# Reading the interface between a minibinder and a bacterial globin

Our target was a bacterial-like globin family protein from Methyloversatilis. The site was a pair of its helices and the loop joining them, a hydrophobic surface bordered by charged side chains.

The target sequence: MTSGATRPPSMFQQIGGEAPLRRLVNAFYDIVETHPDGAPVHALHQHGFGVAHLREAQFEFLCGFLGGPRYYAERMGHANLRQMHAHVAISQEEIVSWLRCMVHAIEATDIPMDVAPKLMQHLTRAAEALKNRP

The starting design, a 91-residue minibinder: MDDYEKRKKADQFFESFDQLFTYFKKQIKSLKKTDPEAFKELKELFKELMRKLFLRFMRYMIDNGDNYLDDFDEFHDFYKEIEDLFEEVQQ

The binder's second helix lay against the target from V96 to M120, while its third ran from M113 to T124. Every structure and binding outcome here came from computation, and none was measured. Each trial mutated the best design so far, which we'll call the reference.

## The target's loop and the patch around M120

Let's begin with trial 1, R51E+F54V+M58V. The binder's R51 hydrogen-bonded to the target backbone at I106, E107, T109 and I111. F54 rested on the target's M113, A116, P117 and M120, and M58 on V103 and M120. Carrying these mutations, the binder was predicted to bind worse than the reference. E51 lost the hydrogen bonds and both valines covered less surface, so any of the three could have been responsible.

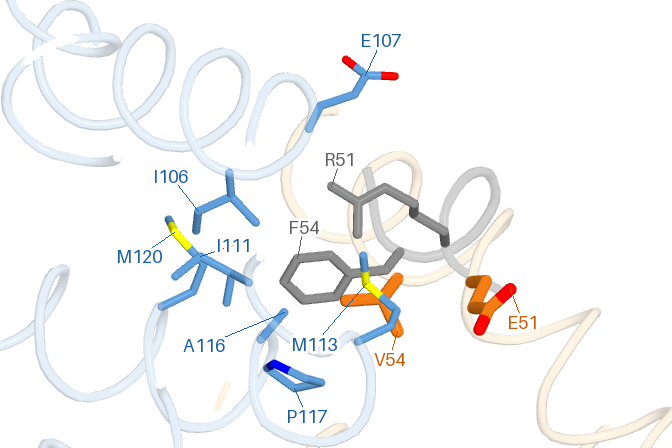
R51E and F54V near the target's E107, M113 and M120, with old side chains gray, new ones orange and target residues blue. In every panel, a dashed line is a polar contact in that particular model; the description keeps to bonds found in a majority of the models.

Trial 2, F54M+M58Y+N67K, changed the same hydrophobic pair along with N67, a binder loop residue with no lasting target contact. The variant was expected to show far weaker binding than the reference. It could not be placed reliably on the target. Perhaps the rigid tyrosine fitted poorly where a flexible methionine had been.

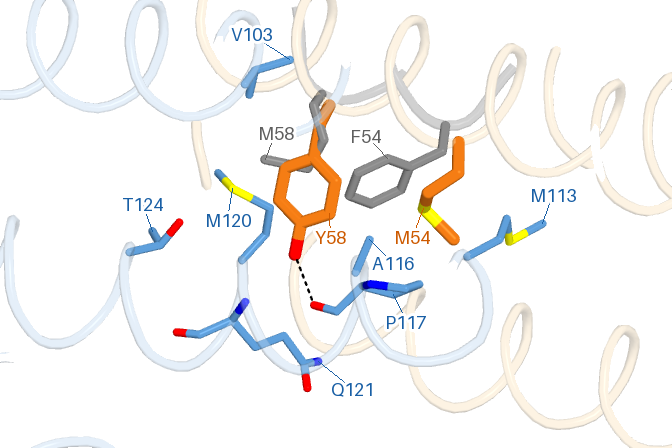
F54M and M58Y beside the target's V103, M113 and M120.

Trial 3 was F54W+D73L+Y79L. While F54 sat in the hydrophobic patch, D73 grazed the target's Q121, and Y79 lay against M113 and D114. All told, the variant's modelled binding was weaker. W54 added I106 and L73 leaned on K118 and Q121, but L79 nearly left the surface and the binder's F72 lost P117. The gains apparently did not cover the losses.

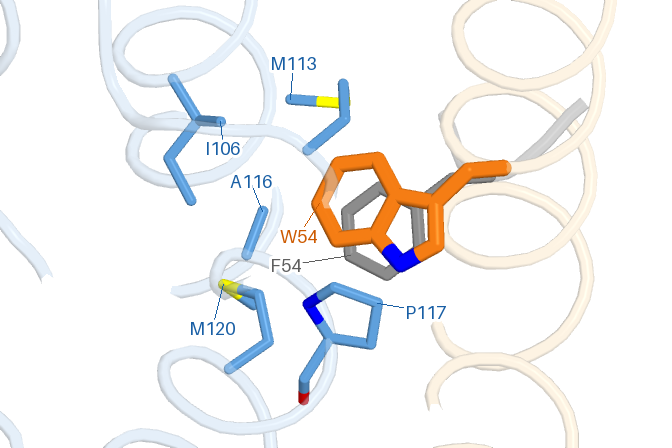
F54W among the target's I106, M113, A116, P117 and M120.

Trial 4, F72S, replaced a ring that sat against the target's P117, M120 and Q121. With serine there, the binder was predicted to bind worse than the reference. No dependable bound arrangement emerged, plausibly because a small polar side chain left that hydrophobic surface uncovered.

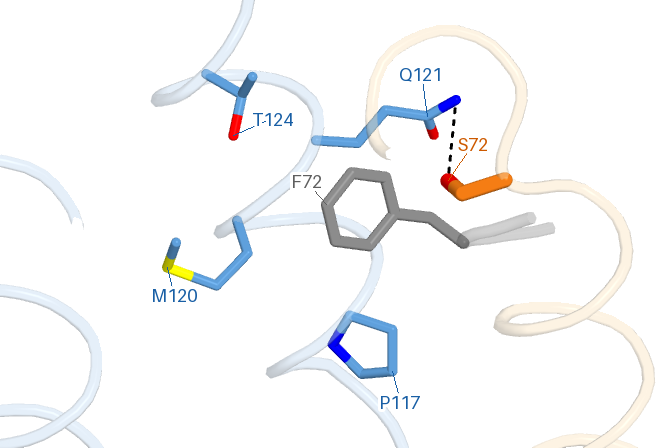
F72S facing the target's P117, M120 and Q121.

Trial 5, R51H, changed only the arginine that bonded to the target backbone. This variant was expected to bind more weakly than the reference, and its placement was uncertain. Think about the end of a helix, where backbone carbonyls lack their usual partners. Arginine can cap them with a long, positive side chain, and the shorter, mostly neutral histidine probably could not.

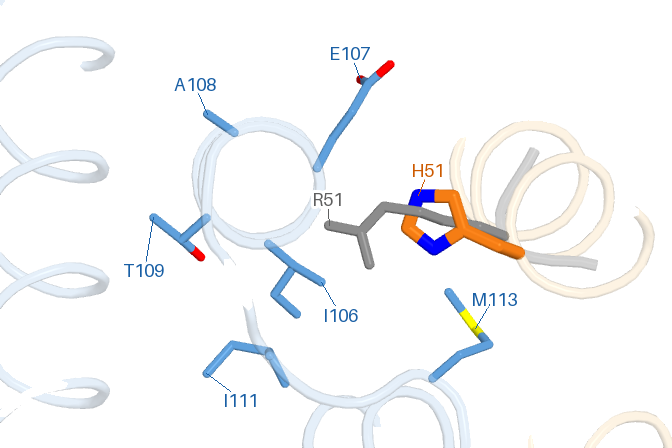
R51H near the target's I106, E107, T109 and I111.

Trial 6, M58W, altered the methionine spanning the target's V103 and M120. Overall, computed binding was weaker. The tryptophan kept M120 but lost V103, and the binder's F72 came off M120. That suggested a ring too bulky for the space it shared with its neighbors.

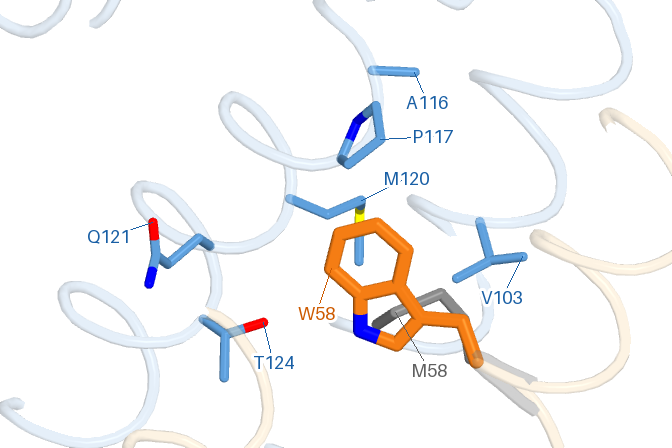
M58W with the target's V103, P117 and M120.

## The flanks at R100 and P117

Trial 7 combined R51N+I62L+D63S. Besides the capping arginine, this involved I62, which touched the target's V96 and L99, and D63, which formed a salt bridge with R100. Carrying all three, the binder was predicted to bind far worse, and it found no convincing position. Shortening both charged side chains may have removed anchors at opposite ends of the site.

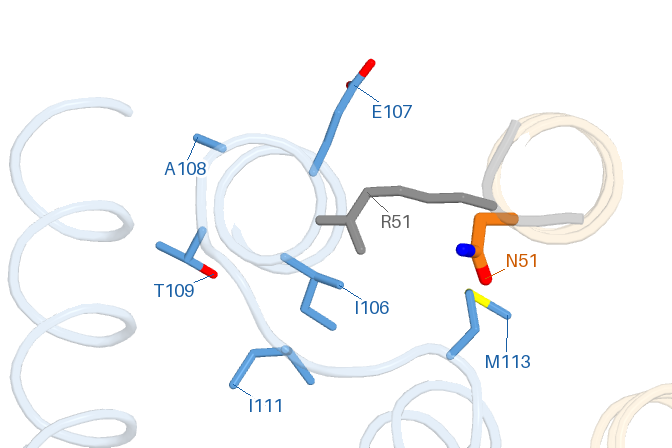
R51N, overlaid on the earlier design's pose, near the target's I106, E107, T109 and I111.

Trial 8 was F54M+D63E+L69T. F54 covered the central patch, D63 paired with the target's R100, and L69 touched Q121 and T124, its backbone hydrogen-bonding to Q121. The variant was expected to bind on par with the reference. E63 kept the salt bridge, while M54 and T69 made less contact. But the binder shifted, bringing its F57 onto P117 and its M58 onto I106 and A116, which may have compensated. The mutations were not kept.

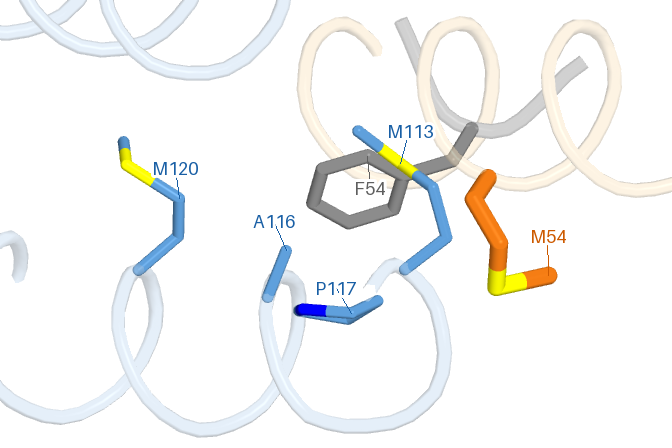
F54M against the target's M113, A116, P117 and M120.

Trial 9, F75L, changed a ring that only brushed the target's M113 and P117. All told, predicted binding was about the same, and the starting design remained the reference. L75 settled onto P117 while the binder's F54 lost A116, P117 and M120, so one contact may simply have come at the expense of others.

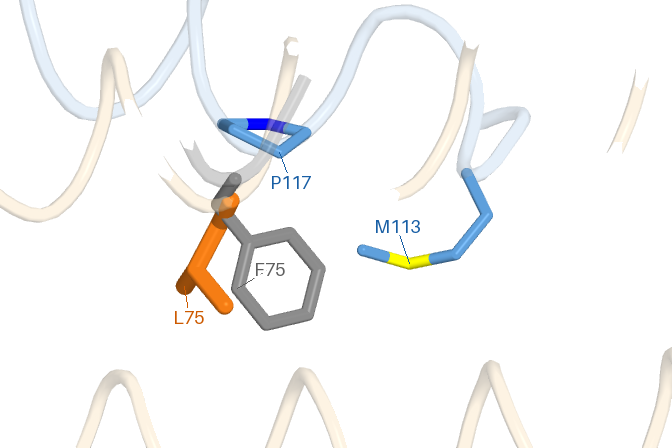
F75L beside the target's M113 and P117.

Trial 10, F72L, returned to the ring lying on the target's P117, M120 and Q121. Carrying leucine, the binder was predicted to bind far better, and it became the new reference. Notice that L72 touched the same residues. Elsewhere, the binder's Y68 gained a hydrogen bond to T124 and its H76 left P117, hardly enough to explain so large a gain. Taken with the serine result, this suggested a position that needed a hydrophobic side chain and accommodated leucine's shape more easily than a ring.

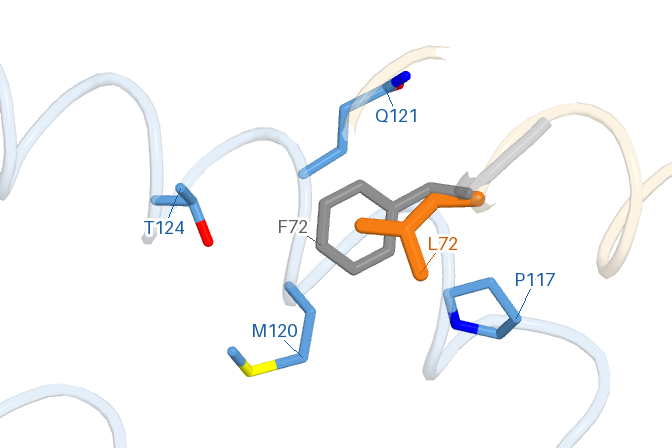
F72L with the target's P117, M120, Q121 and T124.

## The loop backbone and the edge at K118

Trial 11 added R51K to the F72L design, replacing the arginine that capped the target's helix. The variant was expected to bind about as well as the reference and was not adopted. Lysine kept the backbone bonds to I106 and T109 and lay against E107 and M113. A long, positive hydrogen-bond donor seemed sufficient.

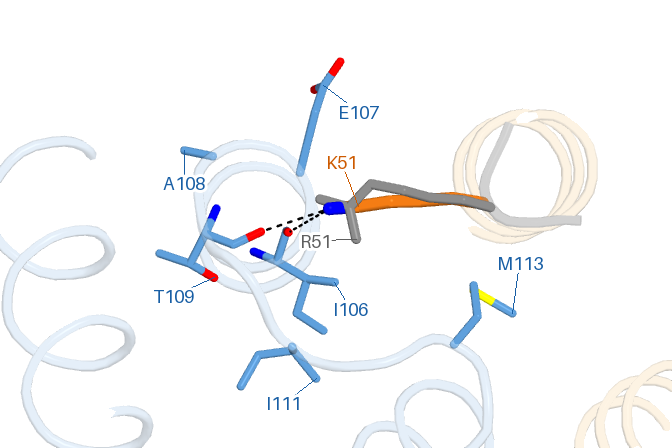
R51K near the target's I106, E107, T109 and M113.

Trial 12 was R51I+F75H+H76S. In the reference, R51 held the target backbone, F75 touched P117, and H76 touched K118. Taken together, the mutations made modelled binding far weaker, with no trustworthy placement. Isoleucine's side chain cannot donate a hydrogen bond, which made it a suspect, although the two polar replacements could also have contributed.

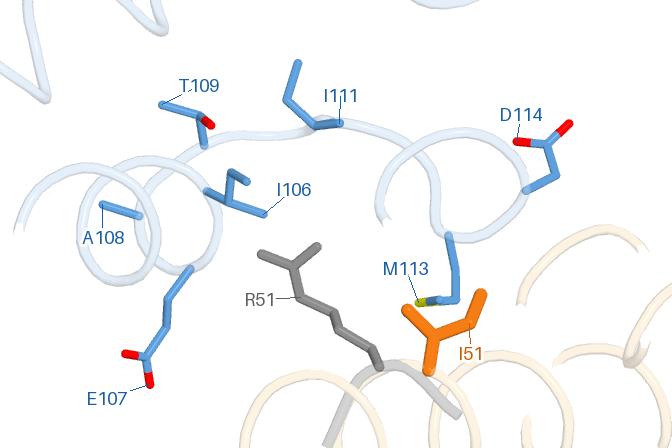
R51I, superimposed on the earlier design's pose, near the target's I106, T109, I111 and M113.

Trial 13, R51K+H76D+Y79A, changed the cap, the histidine on the target's K118 and the tyrosine on M113 and D114. With these mutations, the binder was predicted to bind worse. K51 still bonded to the backbone and A79 kept its partners, but D76 made only glancing contact, and the binder's R59 lost a salt bridge with E107. Since lysine alone had been tolerated, the likelier causes were an acid placed near D114 or alanine's smaller surface.

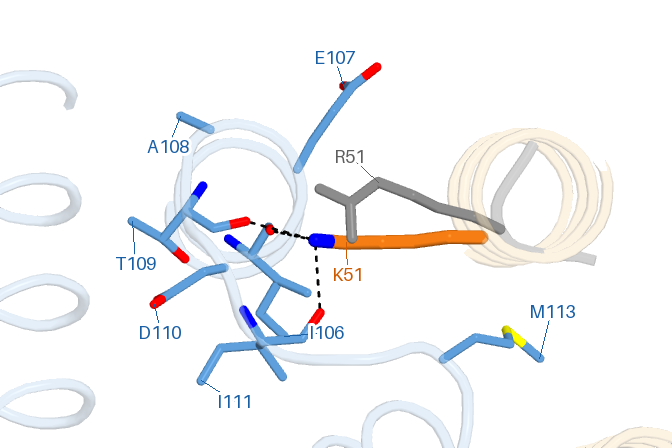
R51K alongside the target's I106, T109, I111 and M113.

## The binder's second helix and the face from L99 to M120

Trial 14, F46Y, added a hydroxyl to a binder residue with no persistent target contact. The variant was expected to show weaker binding than the reference. Y46 also stayed clear of the target, and the binder's M58 gained M120. The contacts did not explain this result.

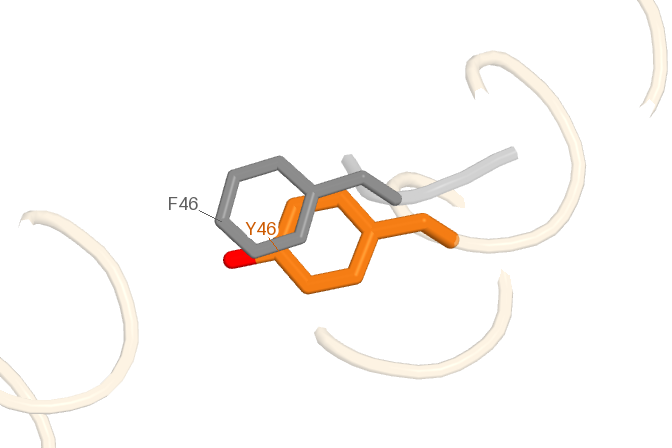
F46Y on the binder, with no target residue close enough to draw.

Trial 15 was M58Y+D73E+F75L. M58 touched the target's V103 and F75 touched P117, while D73 by now formed a salt bridge with K118 and a hydrogen bond with Q121. All told, predicted binding was far weaker, and the bound geometry was unresolved. Every variant with an aromatic residue at 58 had lost ground, so crowding there was a reasonable guess.

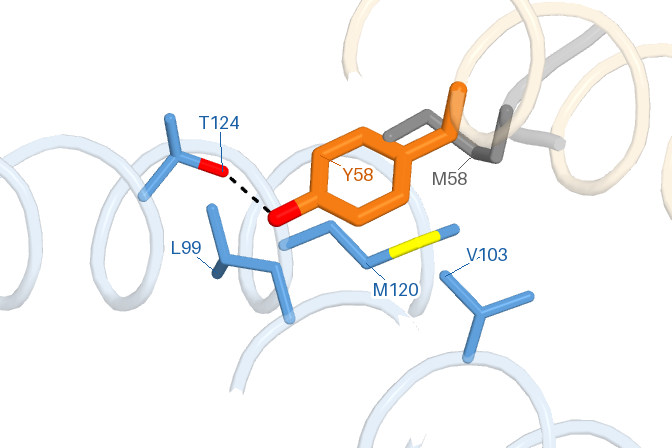
M58Y facing the target's L99, V103, M120 and T124.

Trial 16 was F39L+I62L+E83I. F39 had no regular partner on the target, I62 touched L99, and E83 sat near the similarly negative D114. Carrying these mutations, the binder was predicted to bind better, and all three joined F72L in the reference. L62 reached R100 as well as L99, while L39 and I83 made no sustained contact. Better packing and relief of charge repulsion were both plausible, but no mutation was tested alone.

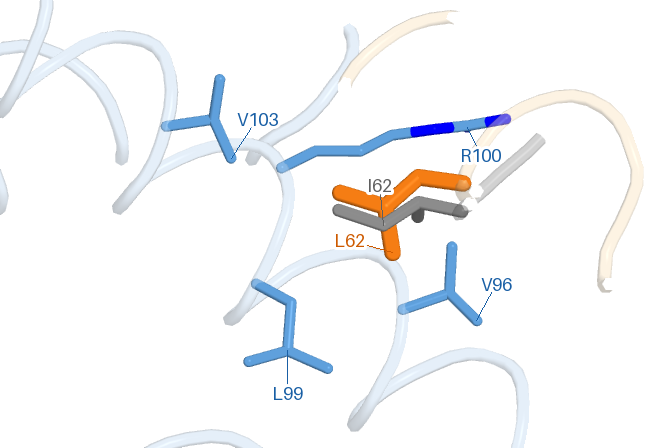
I62L beside the target's V96, L99, R100 and V103.

Trial 17, R59N+L62F+D63P, replaced that new leucine on L99 and R100, along with the residues forming salt bridges to the target's E107 and R100. The variant was expected to show far weaker binding, and no clear binding mode emerged. Both charges were gone, the ring added bulk, and proline may have distorted the helix.

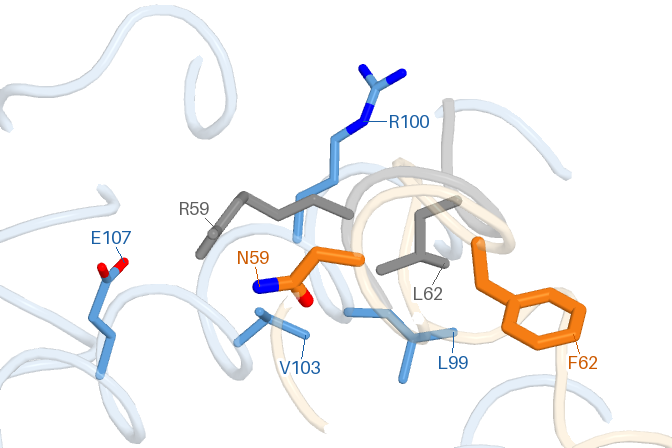
L62F and R59N, laid onto the earlier design's pose, near the target's L99, R100, V103 and E107.

Trial 18, D63N, neutralized the aspartate paired with the target's R100. On balance, computed binding was little different, and the reference stood. Asparagine made a hydrogen bond to R100, suggesting that a polar partner could serve without the charge.

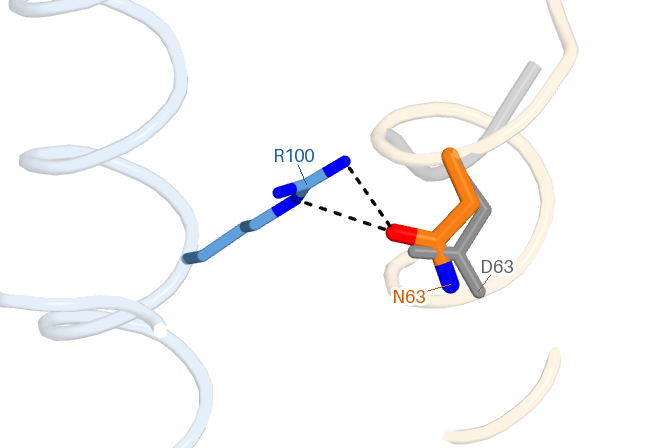
D63N opposite the target's R100.

Trial 19, F54L, replaced the ring lying across the target's M113, A116, P117 and M120. With leucine here, the binder was predicted to bind worse than the reference. L54 no longer reached M120, and R51 lost its bond to the E107 backbone, although the binder's L55 and M58 gained contacts. The ring's reach probably mattered: methionine had been tolerated here only alongside other mutations and a shift of the binder.

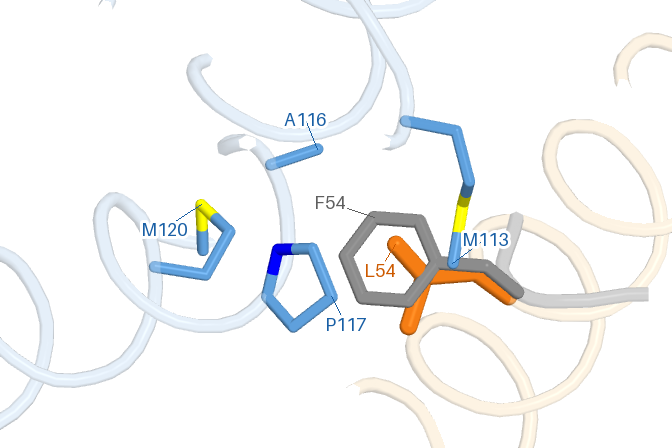
F54L over the target's M113, A116, P117 and M120.

## The whole interface

The best design came from trial 16 and carried F39L+I62L+F72L+E83I. It was predicted to bind far better than the starting design, with a confidently modelled interface.

Its sequence: MDDYEKRKKADQFFESFDQLFTYFKKQIKSLKKTDPEALKELKELFKELMRKLFLRFMRYMLDNGDNYLDDLDEFHDFYKEIIDLFEEVQQ

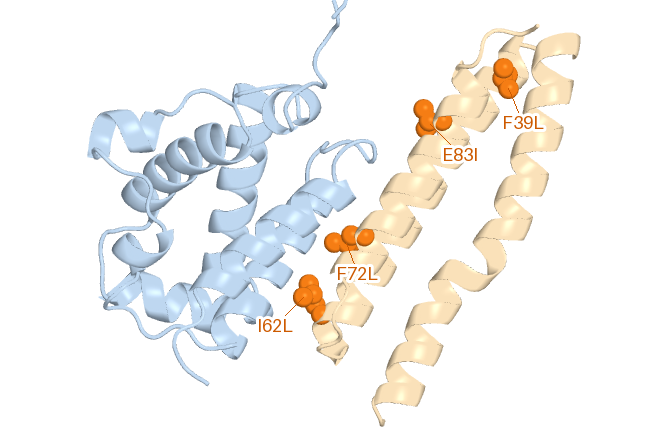
The final complex, with the target pale blue, the binder pale orange and side chains that differ from the start as orange spheres.

So what did this target want from a binder? The predictions favored a long, positive donor at binder position 51, arginine or lysine, to meet the backbone where the target's helix ended. In the hydrophobic center, they favored phenylalanine at 54, methionine at 58 and, most clearly, leucine at 72. Fit seemed specific to each position, since the same phenylalanine-to-leucine mutation helped at 72 and hurt at 54.

Around the rim, the favored design had leucine at 62, a polar partner for the target's R100 at 63, and no acid at 83 beside D114. It also kept salt bridges from R59 to E107 and D73 to K118, with Y79 over M113, though their individual worth was untested. The predictions argued against short side chains at 51, aromatic bulk at 58 and a small polar residue at 72.